# Fitting a minibinder to the helices and strand of ClpX

A phenylalanine on a short β-strand marks this site, where an open backbone edge runs beside a hydrophobic patch formed with neighbouring helices. The target is ClpX, the ATP-binding subunit of the ATP-dependent Clp protease, from Erwiniaceae; the sequence may cover just one domain.

Target sequence: MATINFDNKLGFVEYKPDPDDICSLCGNNAGRDRLVEAKNDIRICEGCIDVLTEIKDEKISKRNEAAISEIMAIEEKMPDSYTPYEFVSAIVEDIRAGKVSSLTFKY

The binder is a 67-residue miniprotein that meets it with two helices and a short strand near the C-terminus.

Starting binder: DEEEAEEEEEDEEEDAGDDDVDTAIKRARKLGRRLERRMSHRVFRKNRGKVARRALSVLRKNIVQHQ

Folding the sequences together gives this model.
């Protein structure tokens, strides 16, 4: 019902967002349909999921330090001048050839 | 000129949800080309470890890590 009450002057009531529409991590009002629900009434928006994914990827990379050491040894075999493309290509080829003992491709 | 934008525009439509190793390798090499365009040689040489870590992150679903 959208009928206006004329008892008084038009009063503004501050809209208080439904907690179910609010991201628990950043406080953004993303709307219930755009939140991922977890235990303990936690709701997480898509932006926070992207950030958490980046954090997870960084932590996984840090745990791969032994593999990184093997990969940096590849650099010793590179010519004196090489590009980022050439470095990434050498990494990929050494993994494919089995020269990086801690990593293998899943075919 | 805006040659870089043209190249990025076409790649936007490819879906990375495929677990194909060859597709993942292409994406890693594409990262390498992007870094080559955006990083000076001096910055690249200082950050080679970061480049390696980013390349592995791109490949992570297609790699088994052994201990």
């Amino acid at each position: 019902m959208a009928t206006i009450n004329f008892d008084n002057k038009l009063g503004f009531v501050e809209y208080k967002p439904d907690p179910d529409d609010i991201c628990s991590l950043c406080g953004n009002n993303a709307g219930r349909d755009r939140l991922v629900e977890a235990k303990n009434d936690i709701r997480i928006c898509e932006g926070c999921i992207d950030v958490l994914t980046e954090i997870k990827d960084e932590k996984i990379s840090k745990r791969n330090e032994a593999a990184i050491s093997e990969i940096m040894a590849i650099e010793e075999k590179m010519p004196d001048s090489y590009t980022p493309y050439e470095f990434v290509s050498a990494i990929v080829e050494d993994i494919r050839a089995g020269k990086v003992s801690s990593l293998t491709f899943k075919y | 000129d805006e040659e870089e934008a043209e190249e990025e525009e076409e790649d936007e439509e490819e879906d990375a949800g495929d677990d194909d190793v060859d597709t993942a390798i292409k994406r890693a090499r594409k990262l390498g080309r992007r870094l080559e365009r955006r990083m000076s040689h001096r910055v690249f040489r200082k950050n080679r470890g970061k480049v390696a870590r980013r390349a592995l992150s791109v490949l992570r679903k297609n790699i088994v890590q052994h201990q």

All structures and binding outcomes here are predictions, with no affinity measurements behind them. Each candidate is made from the running best and compared with it, and substitutions always refer to the binder.

## The terminal strand and the first helix

What does p.Gln65Val do in the binder's strand? Predicted affinity is about the same, so the starting design remains the running best. Valine gives up glutamine's hydrogen bond to target Asn64 but keeps contact with target Leu103 and adds target Arg63, perhaps an even trade.

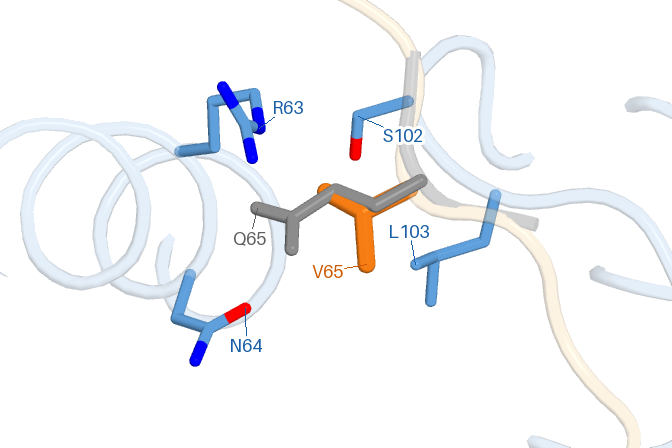
The p.Gln65Val site, with the old side chain gray, the new one orange, and target Arg63, Asn64, Ser102 and Leu103 blue. These views use one predicted model apiece and draw its polar contacts as dashes; the text goes by what most predictions agree on, which may be fewer bonds.

How does p.His66Leu fare, just past that strand? It is expected to reduce affinity and is dropped. Histidine lies along target Ser102, Leu103 and Thr104, with a backbone hydrogen bond to Ser102 and another hydrogen bond to Thr104. Leucine sits against target Arg63 and Asn64 instead, and contacts shift elsewhere too. Histidine's polar ring may help hold the tail along the target strand.

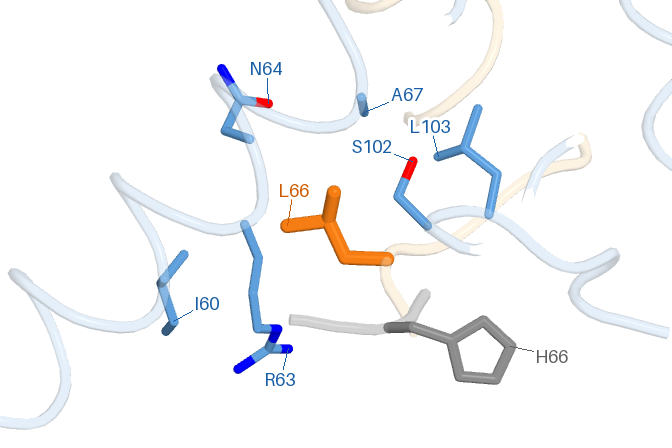
The p.His66Leu site near target Arg63, Asn64, Ser102 and Leu103, with the old binder overlaid on the new pose.

What follows from p.Arg29Leu/p.Glu36Gln/p.Asn62His, in the first helix and the loop before the strand? Expected affinity hardly moves, and none is kept. Leu29 retains contact with target Tyr85 and rests on target Ser89, but loses arginine's hydrogen bond to that serine and salt bridge to target Glu93. Gln36 preserves glutamate's contacts with target Thr83 and Pro84 and adds a hydrogen bond to the target Tyr85 backbone. His62 keeps the backbone bond to target Lys106. Losses and gains may cancel.

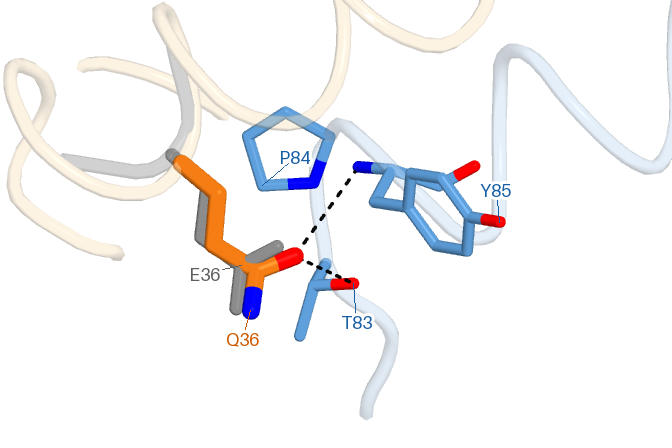
The p.Glu36Gln site with target Thr83, Pro84 and Tyr85.

What about p.Val21Met, earlier in the first helix? This candidate is expected to reduce affinity, so valine stays. Valine nestles against target Phe105 and Tyr107, whereas methionine keeps Phe105 but exchanges Tyr107 for target Arg96. A compact, branched side chain may fit these aromatic rings better than a long, flexible one.

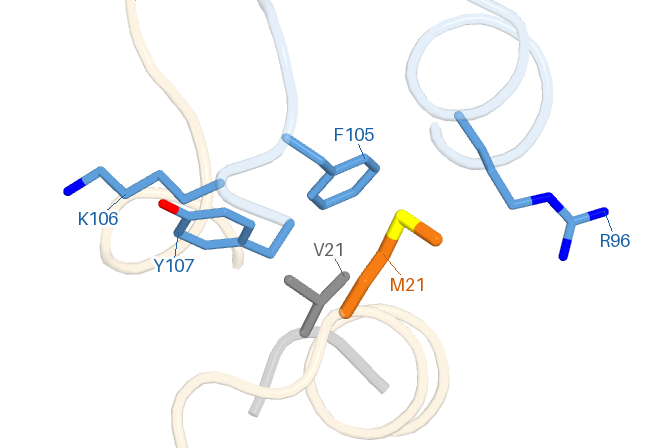
The p.Val21Met site with target Arg96, Phe105, Lys106 and Tyr107.

## The hydrophobic centre and its polar border

What happens with p.Arg48Ala in the second helix? The substitution is expected to enhance affinity and joins the running best. Arginine forms a salt bridge with target Glu75; alanine only grazes that area, while binder Arg45 gains contact with target Tyr82. The contacts do not readily explain the gain, though the cost of immobilizing and desolvating arginine may outweigh its bridge.

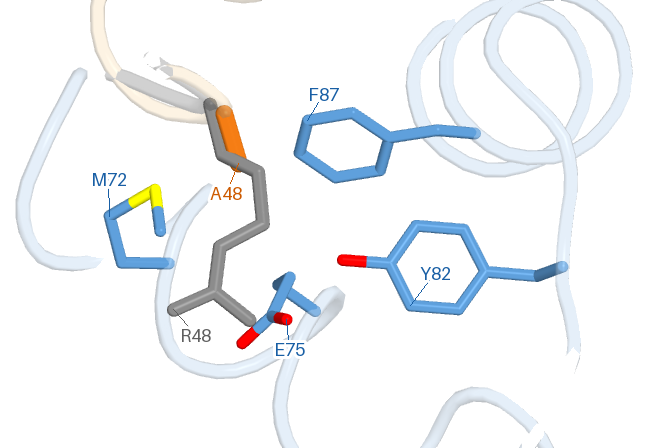
The p.Arg48Ala site with target Met72, Glu75, Tyr82 and Phe87.

How does the binder's strand respond to p.Ile63Gln? The change is expected to reduce affinity greatly and is discarded. Isoleucine presses against target Leu103 and Phe105, while glutamine scarcely reaches the target strand. Binder Ala55 and Leu56 also lose contact with target Val88 and Ile71, respectively. A polar amide probably suits this hydrophobic patch poorly.

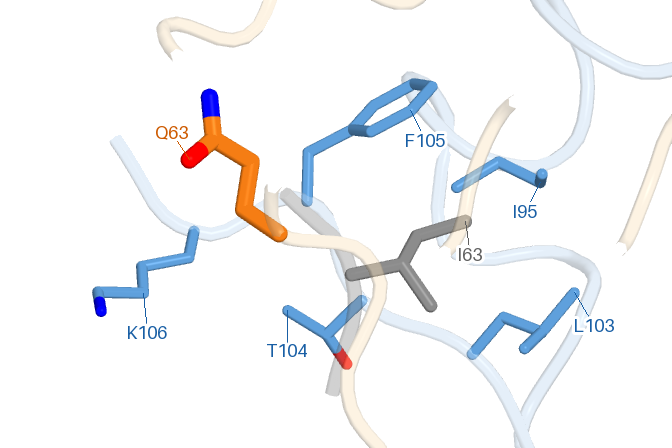
The p.Ile63Gln site with target Ile95, Leu103, Thr104, Phe105 and Lys106.

What comes of p.Arg33Lys in the first helix? Predicted affinity holds level, and arginine remains. Both side chains lean on target Tyr85, plausibly because each offers its ring a long aliphatic stem.

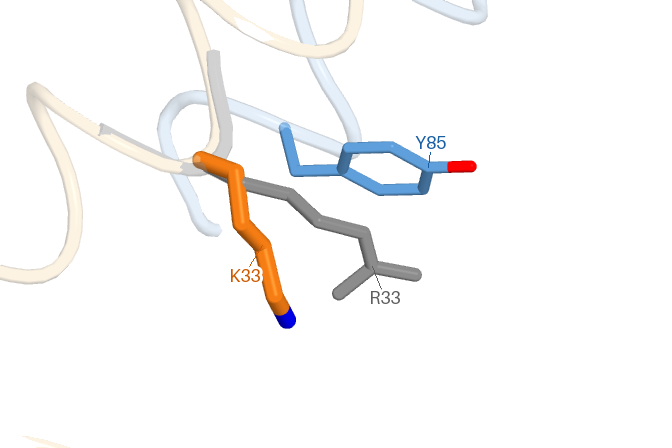
The p.Arg33Lys site with target Tyr85.

And p.Leu56Phe in the second helix? It is expected to enhance affinity and is carried forward. Leucine touches target Ile68 and Ile71; phenylalanine keeps both and extends to target Asn64, Ala67 and Leu103. The larger ring seems to fill the space between target helix and strand more fully, even though binder Leu59 and His66 lose some packing against that strand.

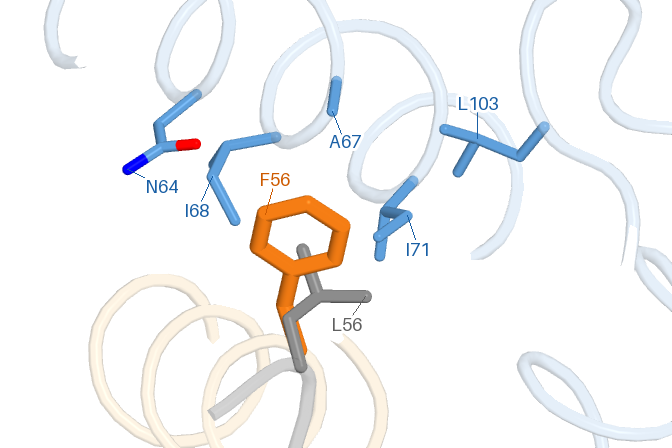
The p.Leu56Phe site with target Asn64, Ala67, Ile68, Ile71 and Leu103.

What does the loop substitution p.Asn62His do alone? Expected affinity is essentially unchanged, so asparagine stays. Either residue bonds to target Lys106 backbone to backbone, which probably makes side-chain identity secondary.

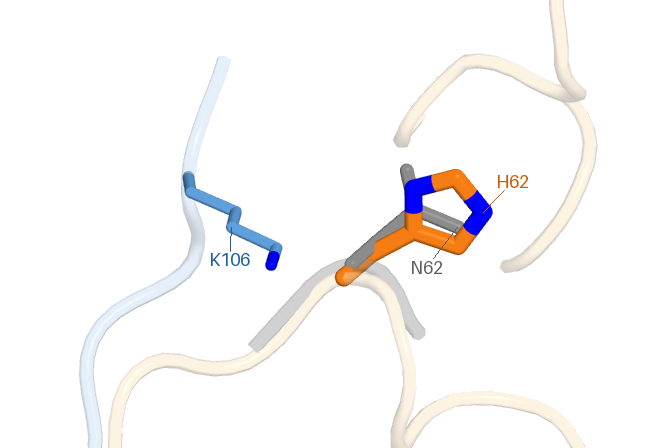
The p.Asn62His site with target Lys106.

What is the effect of p.Gly32Ala in the first helix? No clear change in affinity is predicted, and glycine is retained. The added methyl meets target Pro84, Tyr85 and Val88, which glycine only skims. Binder Glu36 loses its hydrogen bond to target Thr83, however, possibly offsetting the new packing.

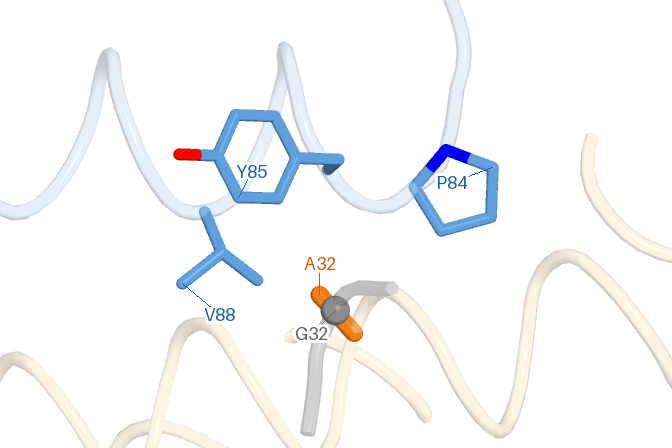
The p.Gly32Ala site with target Pro84, Tyr85 and Val88.

## The strand pairing and the second helix

How does p.Ala48Lys/p.Val64Thr/p.Gln65Val fare, spanning the second helix and strand? Together the substitutions are expected to enhance affinity, and all enter the running best. Where alanine made little contact, Lys48 forms a salt bridge with target Glu75 and a hydrogen bond to target Tyr82. Thr64 keeps the backbone bond to target Thr104 but loses valine's contact with target Lys106. Val65 still lies against target Arg63 and Leu103, without glutamine's hydrogen bond to the Arg63 backbone.

Lysine may fit this polar spot better than the original arginine, which also formed the bridge. No single substitution can take the credit, though p.Gln65Val alone was neutral in the starting design.

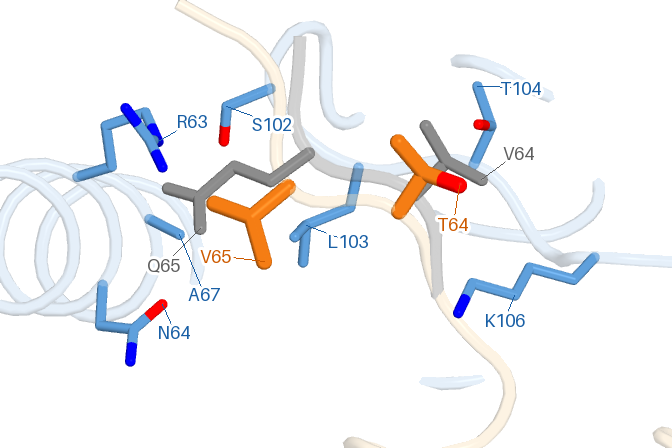
The p.Val64Thr/p.Gln65Val sites with target residues including Arg63, Leu103, Thr104 and Lys106.

What results from p.Arg60Lys/p.Ile63Tyr/p.Val65Trp, at the second helix's end and in the strand? The combination is expected to reduce affinity and is set aside. Binder position 60 stays at the fringe of target Asn64. Tyr63 and Trp65 keep their predecessors' contacts and add target Ile95 and Ala67, respectively, while binder Ala52 loses target Met72 and binder Gln67 loses target Arg63. Bulky rings on the same strand face may crowd the fit, but the cause is not isolated.

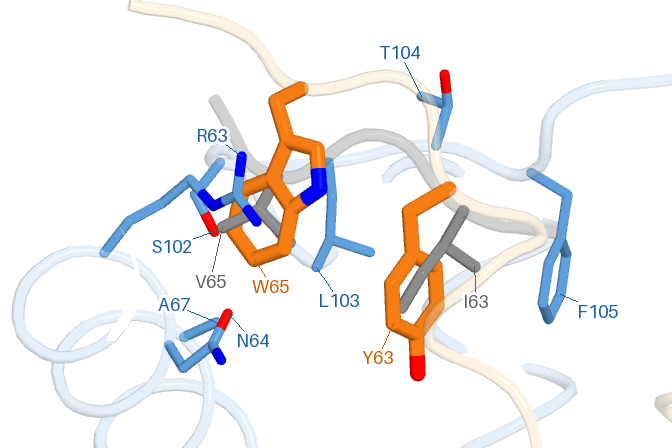
The p.Ile63Tyr/p.Val65Trp sites with target residues including Arg63, Ala67, Leu103 and Phe105.

What does p.Arg45Gln do in the second helix? It leaves predicted affinity much as it was and is not adopted. In this background neither residue holds a lasting contact with the target, which likely explains the indifference.

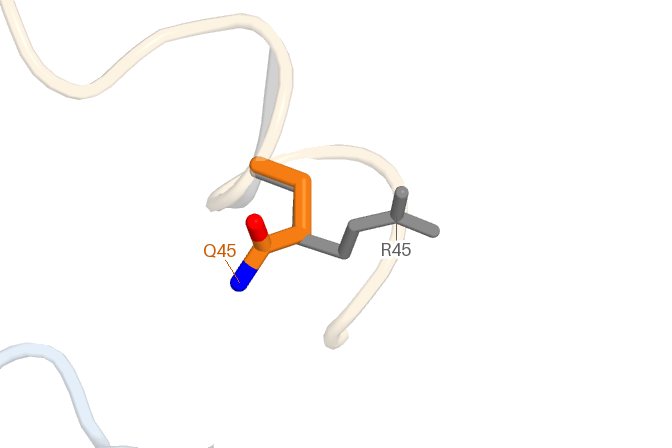
The p.Arg45Gln site, with no target residue near enough to draw.

What about p.Leu35Trp/p.Phe44Ile/p.Gly49Gln, across both helices? This candidate is expected to reduce affinity sharply, and the running best stands. Trp35 extends leucine's contact with target Pro84 to target Phe87 and Val88, and Gln49 settles on target Met72, which glycine only brushed. Ile44, however, loses phenylalanine's whole seat on target Tyr82, Thr83, Pro84 and Phe87, and binder Lys48 loses its salt bridge and hydrogen bond. Removing the aromatic anchor is a plausible cause, although that substitution is not tested alone.

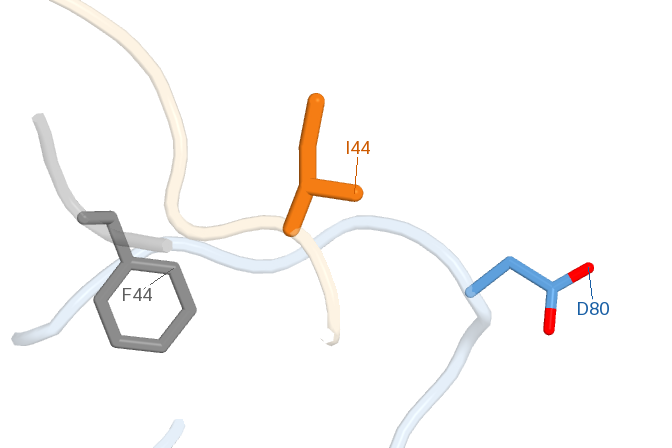
The p.Phe44Ile site near target Asp80, with the old binder overlaid on the new pose.

How does p.Asn47His fare in the second helix? Modelled affinity is similar, and asparagine is kept. Neither side chain engages the target consistently, so there appears to be little to gain or lose.

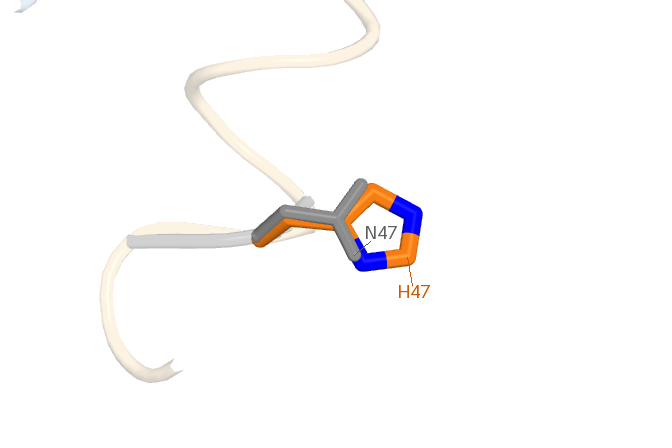
The p.Asn47His site, with no target residue close enough to show.

And p.His41Gln, earlier in the same helix? Affinity is expected to stay about level, so histidine remains. It only brushes target Ser81 and Tyr82, whereas glutamine hydrogen-bonds to the Tyr82 backbone. A bond at the rim may gain little over the bonds to water it replaces.

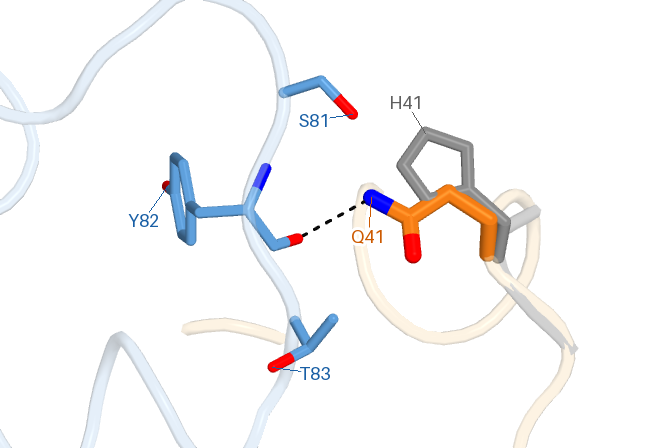
The p.His41Gln site with target Ser81, Tyr82 and Thr83.

## Around target Phe105 and Tyr85

What follows from p.Ile63Leu in the strand? Predicted affinity is comparable, and isoleucine stays. Leucine preserves the contacts with target Leu103 and Phe105 and adds target Ile95. Set beside the glutamine and tyrosine candidates, this suggests that a medium-sized hydrophobic side chain matters more than its branching.

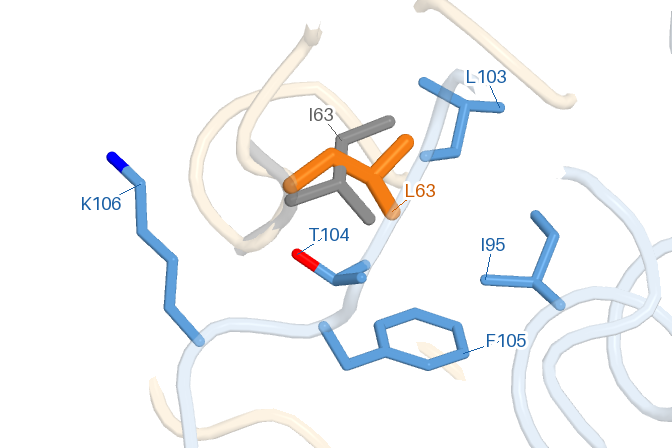
The p.Ile63Leu site with target Ile95, Leu103, Thr104, Phe105 and Lys106.

What does the charge reversal p.Arg33Glu do in the first helix? It makes little difference to expected affinity and is not retained. Glutamate loses the hydrogen bond that arginine now makes to target Tyr85 but still rests on the ring. With lysine also tolerated, charge seems unimportant here.

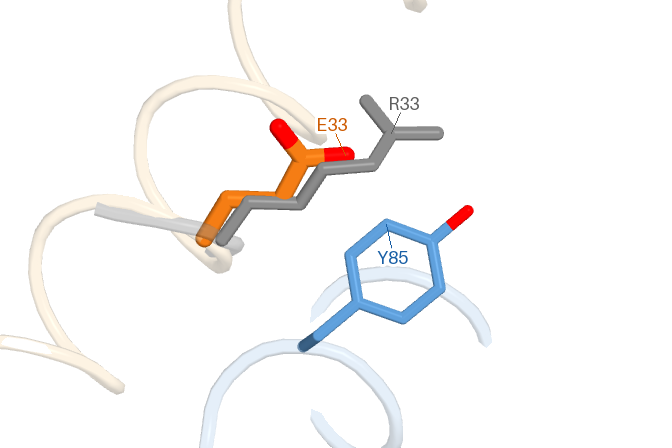
The p.Arg33Glu site with target Tyr85.

How does p.Leu59Ile fare near the end of the second helix? Computed affinity is roughly unchanged, so leucine stays. Leucine lies just within reach of target Val92, Ile95 and Phe105, and isoleucine sits more firmly on Phe105. In a possible trade-off, binder Val21 loses target Lys106 and binder Ala52 loses target Met72.

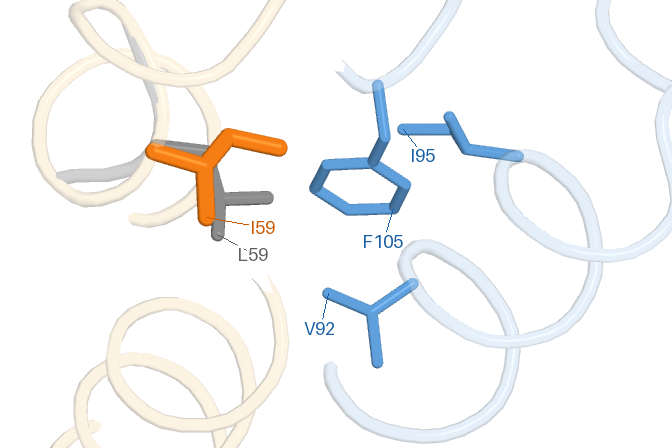
The p.Leu59Ile site with target Val92, Ile95 and Phe105.

## The whole interface

The overall best carries p.Arg48Lys/p.Leu56Phe/p.Val64Thr/p.Gln65Val. This set is expected to enhance affinity greatly over the start, and its interface is predicted with confidence.

Final binder: DEEEAEEEEEDEEEDAGDDDVDTAIKRARKLGRRLERRMSHRVFRKNKGKVARRAFSVLRKNITVHQ

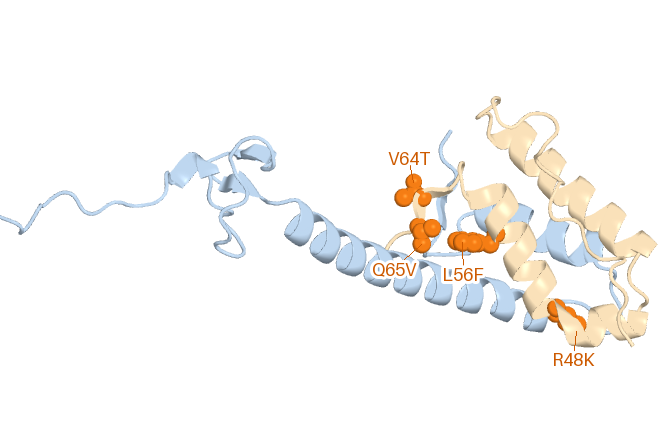
The final complex, with the target pale blue, the binder pale orange and side chains that differ from the start as orange spheres.

The predictions favor a hydrophobic core with aromatic anchors: binder Phe44 against target Tyr82, Pro84 and Phe87, and binder Phe56 against target Ile68 and Ile71. Only Phe56 is supported by an isolated substitution. Around target Phe105, they favor compact Val21 and isoleucine or leucine at binder position 63.

They also favor backbone pairing of binder residues 62, 64 and 66 with target Lys106, Thr104 and Ser102, with histidine at 66. Binder Lys48, facing target Glu75 and Tyr82, is favored in company with Thr64 and Val65. Binder positions 32, 33, 41, 45, 47, 59 and 62 tolerate the alternatives tried.

The predictions argue against glutamine at binder position 63, methionine at 21 and leucine at 66, and against the combinations that put large rings at both 63 and 65 or replace Phe44. Added contacts alone do not reliably enhance predicted affinity.